# Tuning a two-helix minibinder against a Bradyrhizobium transporter

The binder covers a largely hydrophobic surface formed mainly by the β-strands of a Bradyrhizobium transporter. Aromatic and aliphatic side chains stand out from this sheet, with glycines, serines and threonines among them. The 66-residue binder lays two helices across it.

Target sequence: MKLFNSMPVLLLAGLIAAPGHVLAGEHPDDDHHGAVLEIGSAGERGLNDGKTSFGPSLAVEVTPIEHWLEIEAGITSLFSKGGTEWEADLVFKKPFQLSKNVEFMAGVGPQWSSTSSFGAVAVLDFMIWTTPQFGWFVEPSYSYAFTRGHDQNLAVNVGLLIALPSR

Starting binder: MSEKEAEKFAKEFAKLFKKLVKAGKKLDEAAEKGDSDDKYKKKRKEVLKAAKPYIDNFKKLIKASS

Here is the predicted structure of the unmutated complex.
């Protein structure tokens, strides 16, 4: 029962996800790409201790169910005065096509951290596709650790999208 | 990994990310203008060229972190 205070953002995101087929959007020449590579740079701030960190990120996103489910697996390395932290995420995202070139996603999933151990992350992911193969993303997120000091973090990851061929 | 090694990696990632952003902006310009297929393909290759060192440096960071 105490978990509802610890995970309000995650529960809301998971419970309120709307069907993606309500938003009608199309990419020119867009067929079903096999995967999307995300190359980014992240900044993070700890809400418990005010610690600021930043570093590179890499992620791959696949679309098992068109317009309904996208799955992202990513790894981030964050540098700070206290050392280097590694984060690994697996995020389940619901896409919404906002326009021909703009896609929004909301997602939740598990996160592992080398300093905070096991937890969860909630993300908002805005993707702007300037061509069918290349775009930009901005991904604000909130994370909560289930173990140790119950660390809470706010982060923003920004970078480039590269669509990989299907097959 | 030492604090000085991490700082070197962080500075290198910042430099490489700046180059990647510049290449992406040039590709956006080509797409917005509706440039020829050849010019668009050239800009696309430049984005991929800028992405490779970023990924390679990430691999180096993984090895340095054992």

All structures here are computed, so every effect on binding is a prediction, not a measurement. Substitutions are always in the binder, and each variant is compared with the template, the best design up to that point.

## 1. A10V and L61F

Consider A10V with L61F. Binder Ala10 rests against target Phe54 and Phe79, and binder Leu61 against target Phe79 and Trp86. Relative to the starting template, predicted affinity is lowered.

The model finds no reliable placement for the variant. Both substitutions add bulk near target Phe79, so crowding is plausible, but neither can be blamed individually.

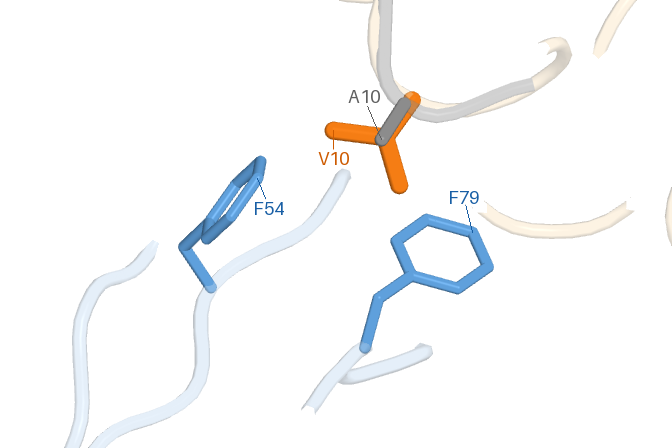
A10V beside target Phe54 and Phe79, with the old side chain in gray, the new one in orange and target residues in blue. Dashes in these pictures mark polar contacts in a single prediction; only those that persist from model to model count as bonds in the text.

## 2. K25V and V47I

Binder Lys25, in the first helix, grazes target Trp136, while binder Val47, in the second, sits against target Phe134. Per the model, K25V with V47I probably impairs recognition of the target.

No dependable complex emerges. Valine favors helices less than lysine does, and isoleucine may overfill the space at position 47, so either could contribute.

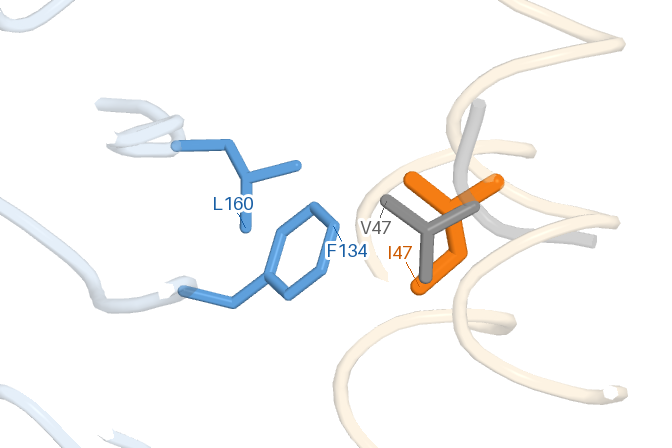
V47I overlaid on the template's pose near target Phe134 and Leu160.

## 3. L48A

L48A shortens a second-helix leucine that contacts target Phe134 and Ile162. With this substitution, the binder is predicted to grip the target less well.

Its placement becomes uncertain. A methyl group probably cannot bridge the two hydrophobic side chains that leucine reaches.

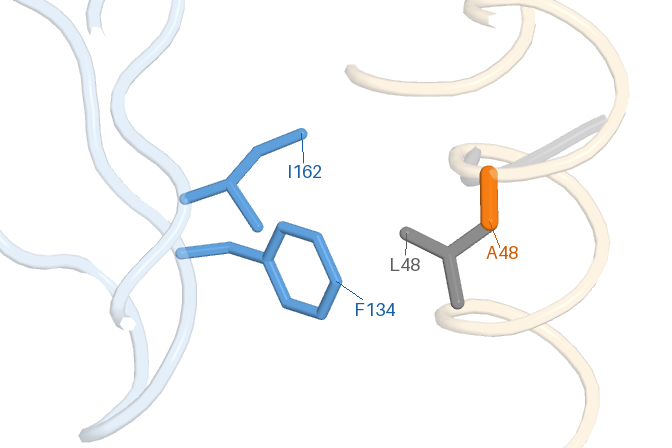
L48A with target Phe134 and Ile162.

## 4. F17Q

Binder Phe17, in the first helix, lies over target Gly40, Ser41, Val158 and Gly159. Against the template, F17Q is predicted to make a poorer binder.

The new contacts cannot be trusted. Glycines leave a low spot on a sheet that an aromatic ring can cover, and flexible, polar glutamine is probably a poor replacement.

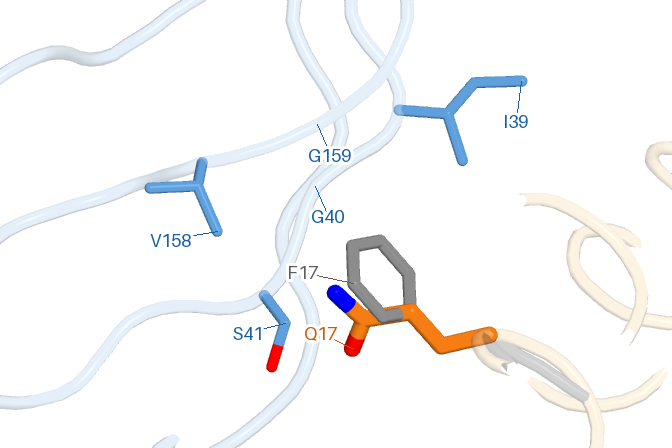
F17Q over target Ile39, Gly40, Ser41, Val158 and Gly159.

## 5. V47A

V47A trims the binder valine that meets target Phe134. It is expected to weaken binding.

No clear bound arrangement results, and lost hydrophobic contact is the likely cause. Valine may be about the preferred size, although the earlier isoleucine comes with a second substitution and so proves little.

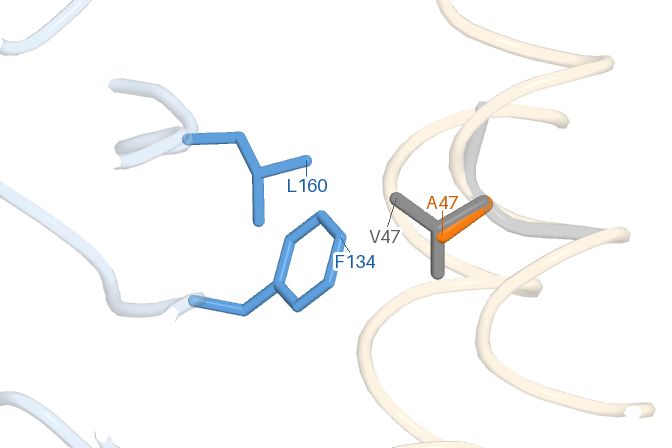
V47A near target Phe134 and Leu160.

## 6. E12M

Consider E12M, at a first-helix glutamate with no persistent target contact. Relative to the template, predicted affinity is raised, and E12M is carried forward.

Met12 makes no lasting contact either, though binder Ser65 gains a hydrogen bond to target Trp86 on the other helix's side of the interface. The local contacts do not explain the improvement.

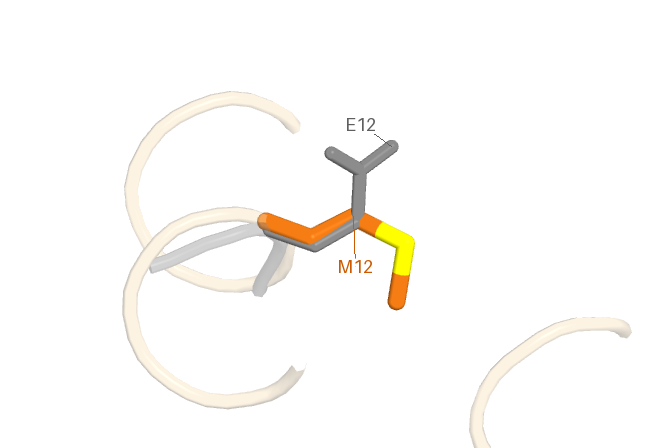
E12M, with no target residue close enough to be drawn.

## 7. K25R

In the new template, binder Lys25 leans on target Trp136. Per the model, K25R probably leaves recognition intact, and the template stays.

Arg25 only brushes that tryptophan, and binder Ser65 loses its hydrogen bond. Keeping a long, positively charged side chain may be enough here.

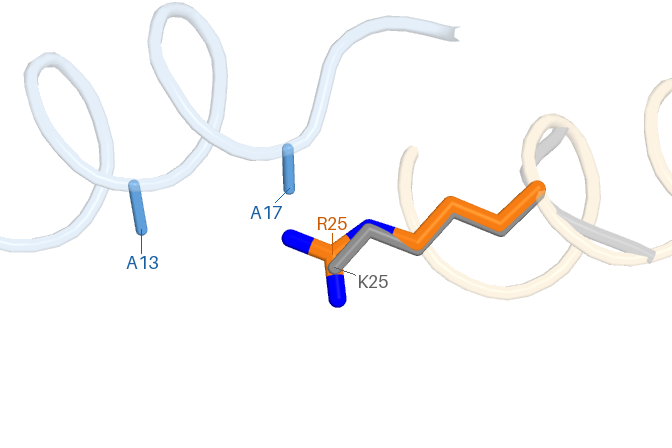
K25R near target Ala13 and Ala17.

## 8. Y54M

Binder Tyr54, in the second helix, contacts target Ile39 and Pro56 and hydrogen-bonds to the backbone of target Gly40. With Y54M, the modelled grip on the target is far worse.

The variant has no convincing docking position. Methionine remains hydrophobic but offers neither the ring nor the hydroxyl, which suggests that tyrosine's combination of shape and hydrogen bonding matters.

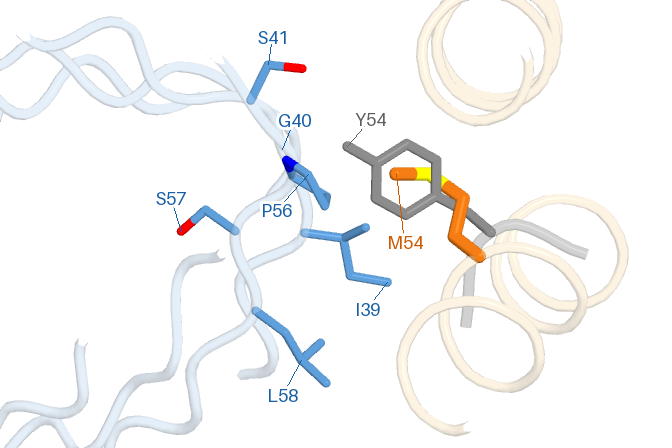
Y54M among target Ile39, Gly40, Ser41, Pro56, Ser57 and Leu58.

## 9. E3P and S65M

Binder Glu3 skims target Lys81, while binder Ser65 touches and hydrogen-bonds to target Trp86. Against the template, E3P with S65M is predicted to give a much poorer binder.

The complex is too uncertain to inspect. Methionine removes the serine hydroxyl and adds bulk, while proline could alter the start of the first helix. Their effects cannot be separated.

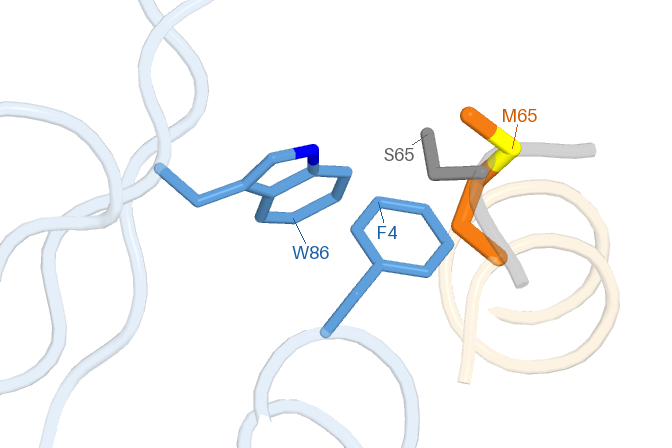
S65M beside target Phe4 and Trp86.

## 10. Y40M

Binder Tyr40, early in the second helix, rests on target Thr131 and hydrogen-bonds to it. Y40M is expected to leave binding about as it is, so the template keeps tyrosine.

Met40 hardly reaches the threonine, and the hydrogen bond from binder Ser65 also disappears. Neither bond appears essential.

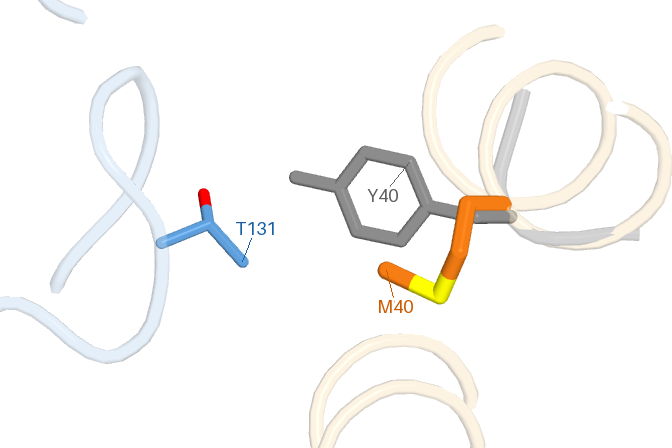
Y40M next to target Thr131.

## 11. D28Y and F58Y

Consider D28Y with F58Y. Binder Asp28 hydrogen-bonds to target Thr130 and Trp136, and binder Phe58 nestles among target Pro56, Ser57, Leu58, Ile75 and Trp86. Relative to the template, predicted affinity is sharply lowered.

No reliable pose remains. One substitution swaps a compact hydrogen-bond acceptor for a large ring, and the other puts a hydroxyl into a mostly nonpolar pocket. Either or both could be responsible.

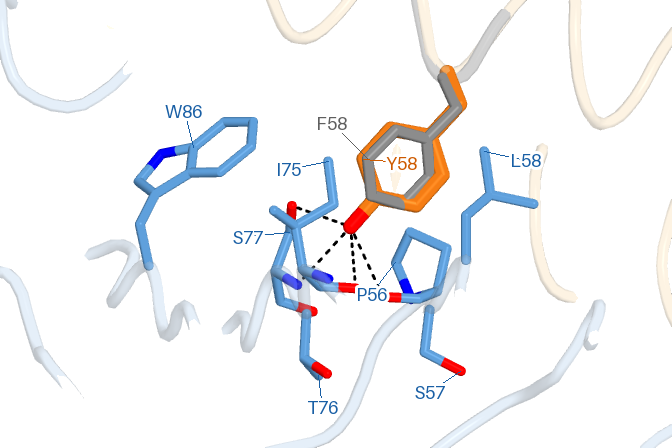
F58Y among target residues including Pro56, Leu58, Ile75 and Trp86.

## 12. A31V

Binder Ala31, late in the first helix, makes only glancing contact with target Thr131. Per the model, A31V probably enhances recognition, and it joins E12M in the template.

Val31 now sits against target Thr130, while binder Asp28 gives up its packing there but keeps its hydrogen bonds. The extra methyl groups plausibly fill a gap that alanine leaves open.

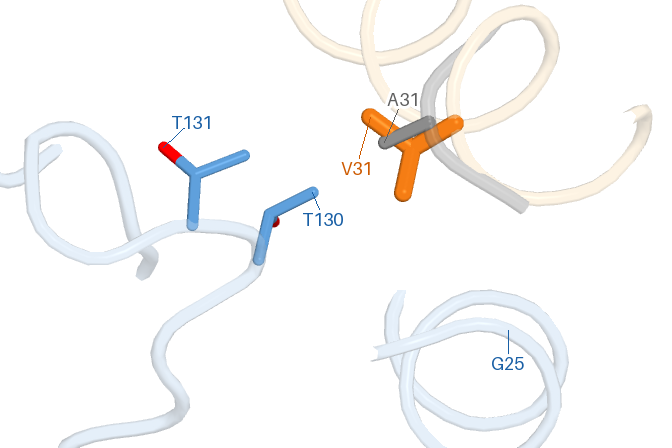
A31V with target Gly25, Thr130 and Thr131.

## 13. D28I and Y54F

Binder Asp28 hydrogen-bonds to target Thr130 and Trp136, and binder Tyr54 to the backbone of target Gly40. With D28I and Y54F, the binder is predicted to grip far less well.

The model cannot place it with confidence. Both side chains lose their hydrogen-bonding groups, suggesting that at least one of these polar anchors matters even on so greasy a surface.

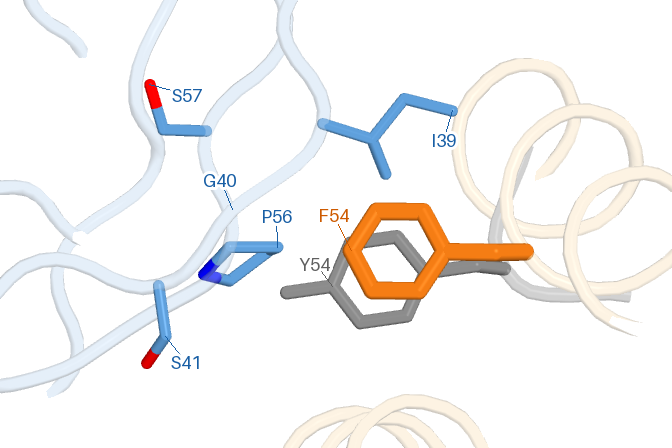
Y54F by target Ile39, Gly40, Ser41, Pro56 and Ser57.

## 14. A10T

A10T enlarges the first-helix alanine that lies against target Phe79. The substitution is expected to weaken binding.

The binder shifts, leaving Thr10 in only faint contact with that ring. New contacts from binder Asp28 to target Thr130 and from binder Phe58 to target Ser77 do not compensate. A β-branched side chain probably fits poorly here, consistent with the variant containing A10V.

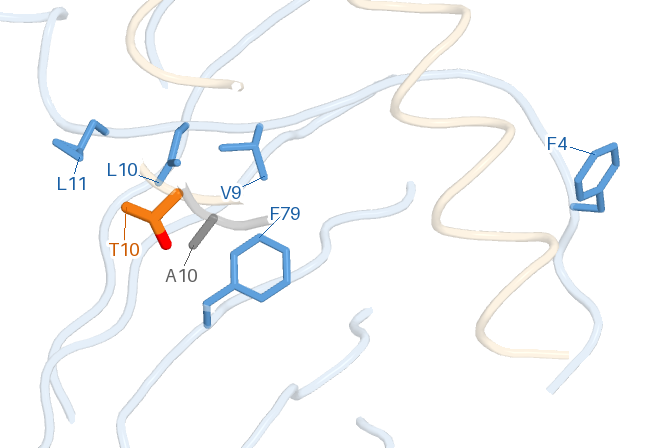
A10T with target Phe4, Val9, Leu10, Leu11 and Phe79.

## 15. A51G

Binder Ala51, midway along the second helix, lightly touches target Ile39 and Ile162. A51G is expected to weaken binding greatly.

The bound position becomes unclear. Such slight contacts hardly explain so large a loss, so glycine's tendency to destabilize helices is the likelier cause.

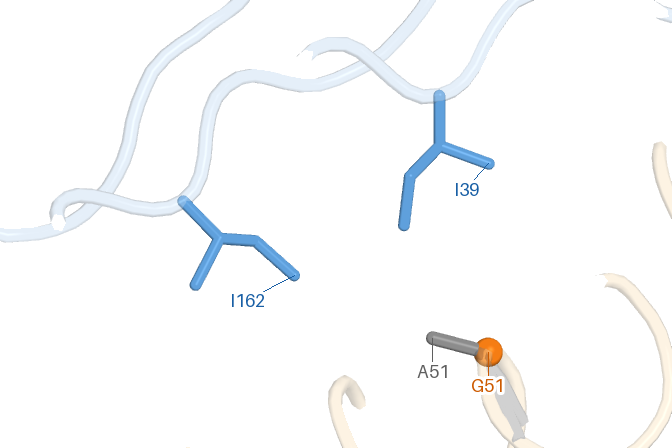
A51G near target Ile39 and Ile162.

## 16. F13H

Consider F13H, at a first-helix phenylalanine touching target Pro56 and Phe79. Relative to the template, computed affinity is raised, and the substitution is kept.

His13 hydrogen-bonds to target Ser41 and fits against it and target Phe54, Gly55 and Pro56. Binder Tyr54 adds packing against target Gly40 and a hydrogen bond to the backbone of target Ser57, while binder Ala6 and Ile55 loosen from target Phe79 and Leu58, respectively. Histidine probably suits the site by keeping a flat ring while giving the serine a polar partner.

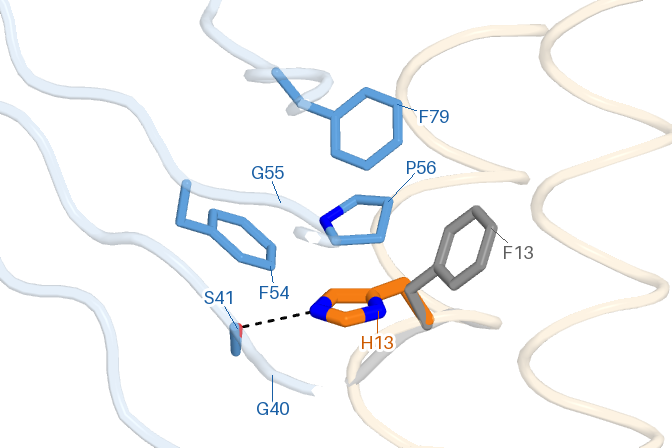
F13H with target Gly40, Ser41, Phe54, Gly55, Pro56 and Phe79.

## 17. R44Q

Binder Arg44, in the second helix, only just reaches target Gln133 in this template. Per the model, R44Q probably leaves recognition intact, and it is not adopted.

Gln44 grazes target Gln133 and Phe134, and binder Tyr54 loses its packing against target Gly40. One marginal contact replaces another, so the charge seems to matter little.

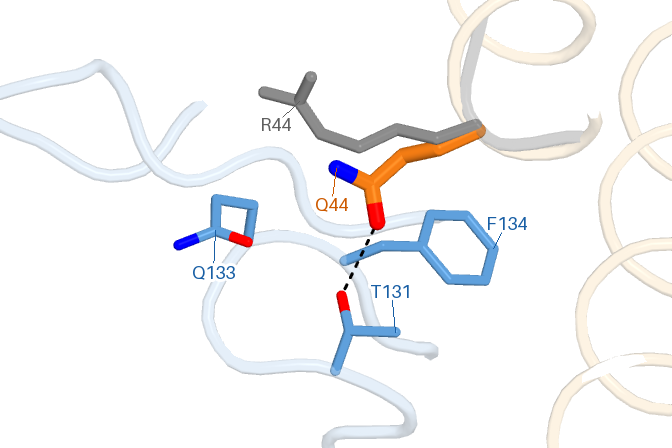
R44Q near target Thr131, Gln133 and Phe134.

## 18. A14D

Binder Ala14, in the first helix, brushes target Phe54. With A14D, the predicted grip is about the same, and the template is unchanged.

Asp14 has no consistent partner, and binder Tyr54 again eases off target Gly40. The carboxylate probably stays outside the buried surface, where it costs little.

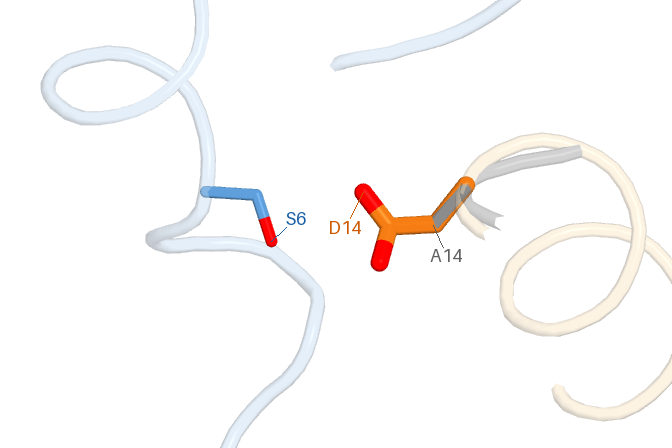
A14D near target Ser6.

## 19. A6Q and I62M

Binder Ala6 scarcely reaches target Phe79 and Thr84, while binder Ile62 lies against target Trp86. Against the template, A6Q with I62M is predicted to make a far better binder, and both are kept.

Gln6 contacts target Phe4, Phe79 and Gly83, and hydrogen-bonds to target Thr84 and the backbone of target Ser80 and Gly83. Met62 stays on the tryptophan. Binder Ile55 regains target Leu58, while binder Tyr54 loses its packing against target Gly40. A long amide reaching the loop backbone is an attractive explanation, but neither substitution is tested alone.

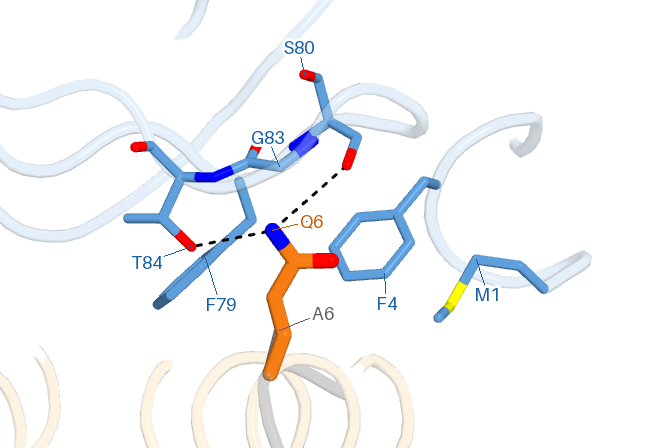
A6Q with target Met1, Phe4, Phe79, Ser80, Gly83 and Thr84.

## What this target wants from a binder

The best design carries A6Q, E12M, F13H, A31V and I62M. It is predicted to bind far better than the starting design, and its interface is modelled with confidence.

Final binder: MSEKEQEKFAKMHAKLFKKLVKAGKKLDEAVEKGDSDDKYKKKRKEVLKAAKPYIDNFKKLMKASS

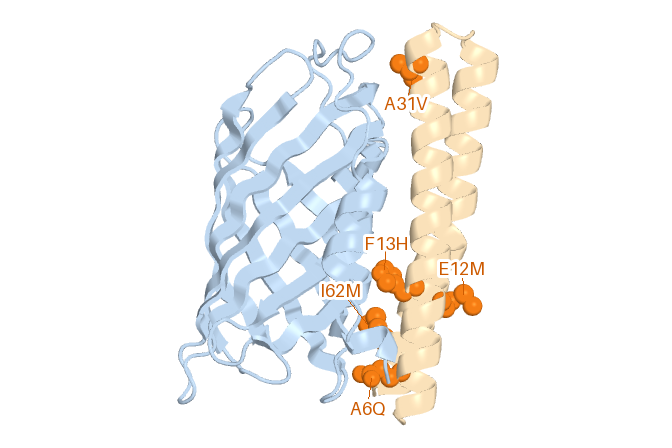
The final complex, with the target in pale blue, the binder in pale orange and side chains that differ from the start as orange spheres.

The predictions favor hydrophobic side chains matched to the contours of the sheet. Binder Phe17 covers target Gly40 and Gly159, and binder Val47 and Leu48 meet target Phe134 and Ile162. Binder Phe58, Leu61 and Met62 surround target Trp86, although those positions are only varied in pairs. Valine at binder position 31 extends the packing to target Thr130 and Thr131.

They also favor well-placed polar groups: binder His13 toward target Ser41, and binder Tyr54 toward the backbone of target Gly40 and Ser57. Paired substitutions give less direct support to binder Gln6 at the target loop containing Ser80 and Gly83, and to binder Asp28 at target Thr130 and Trp136. Methionine is favored at binder position 12 without an evident contact, while positions 14, 25, 40 and 44 tolerate the single substitutions tried, with no predicted gain.

On the binder, the predictions argue against β-branching at position 10, glycine at 51, shortening Val47 or Leu48, and trading the rings of Phe17 or Tyr54 for flexible chains. They also disfavor stripping the hydrogen-bonding groups from positions 28 and 54 together.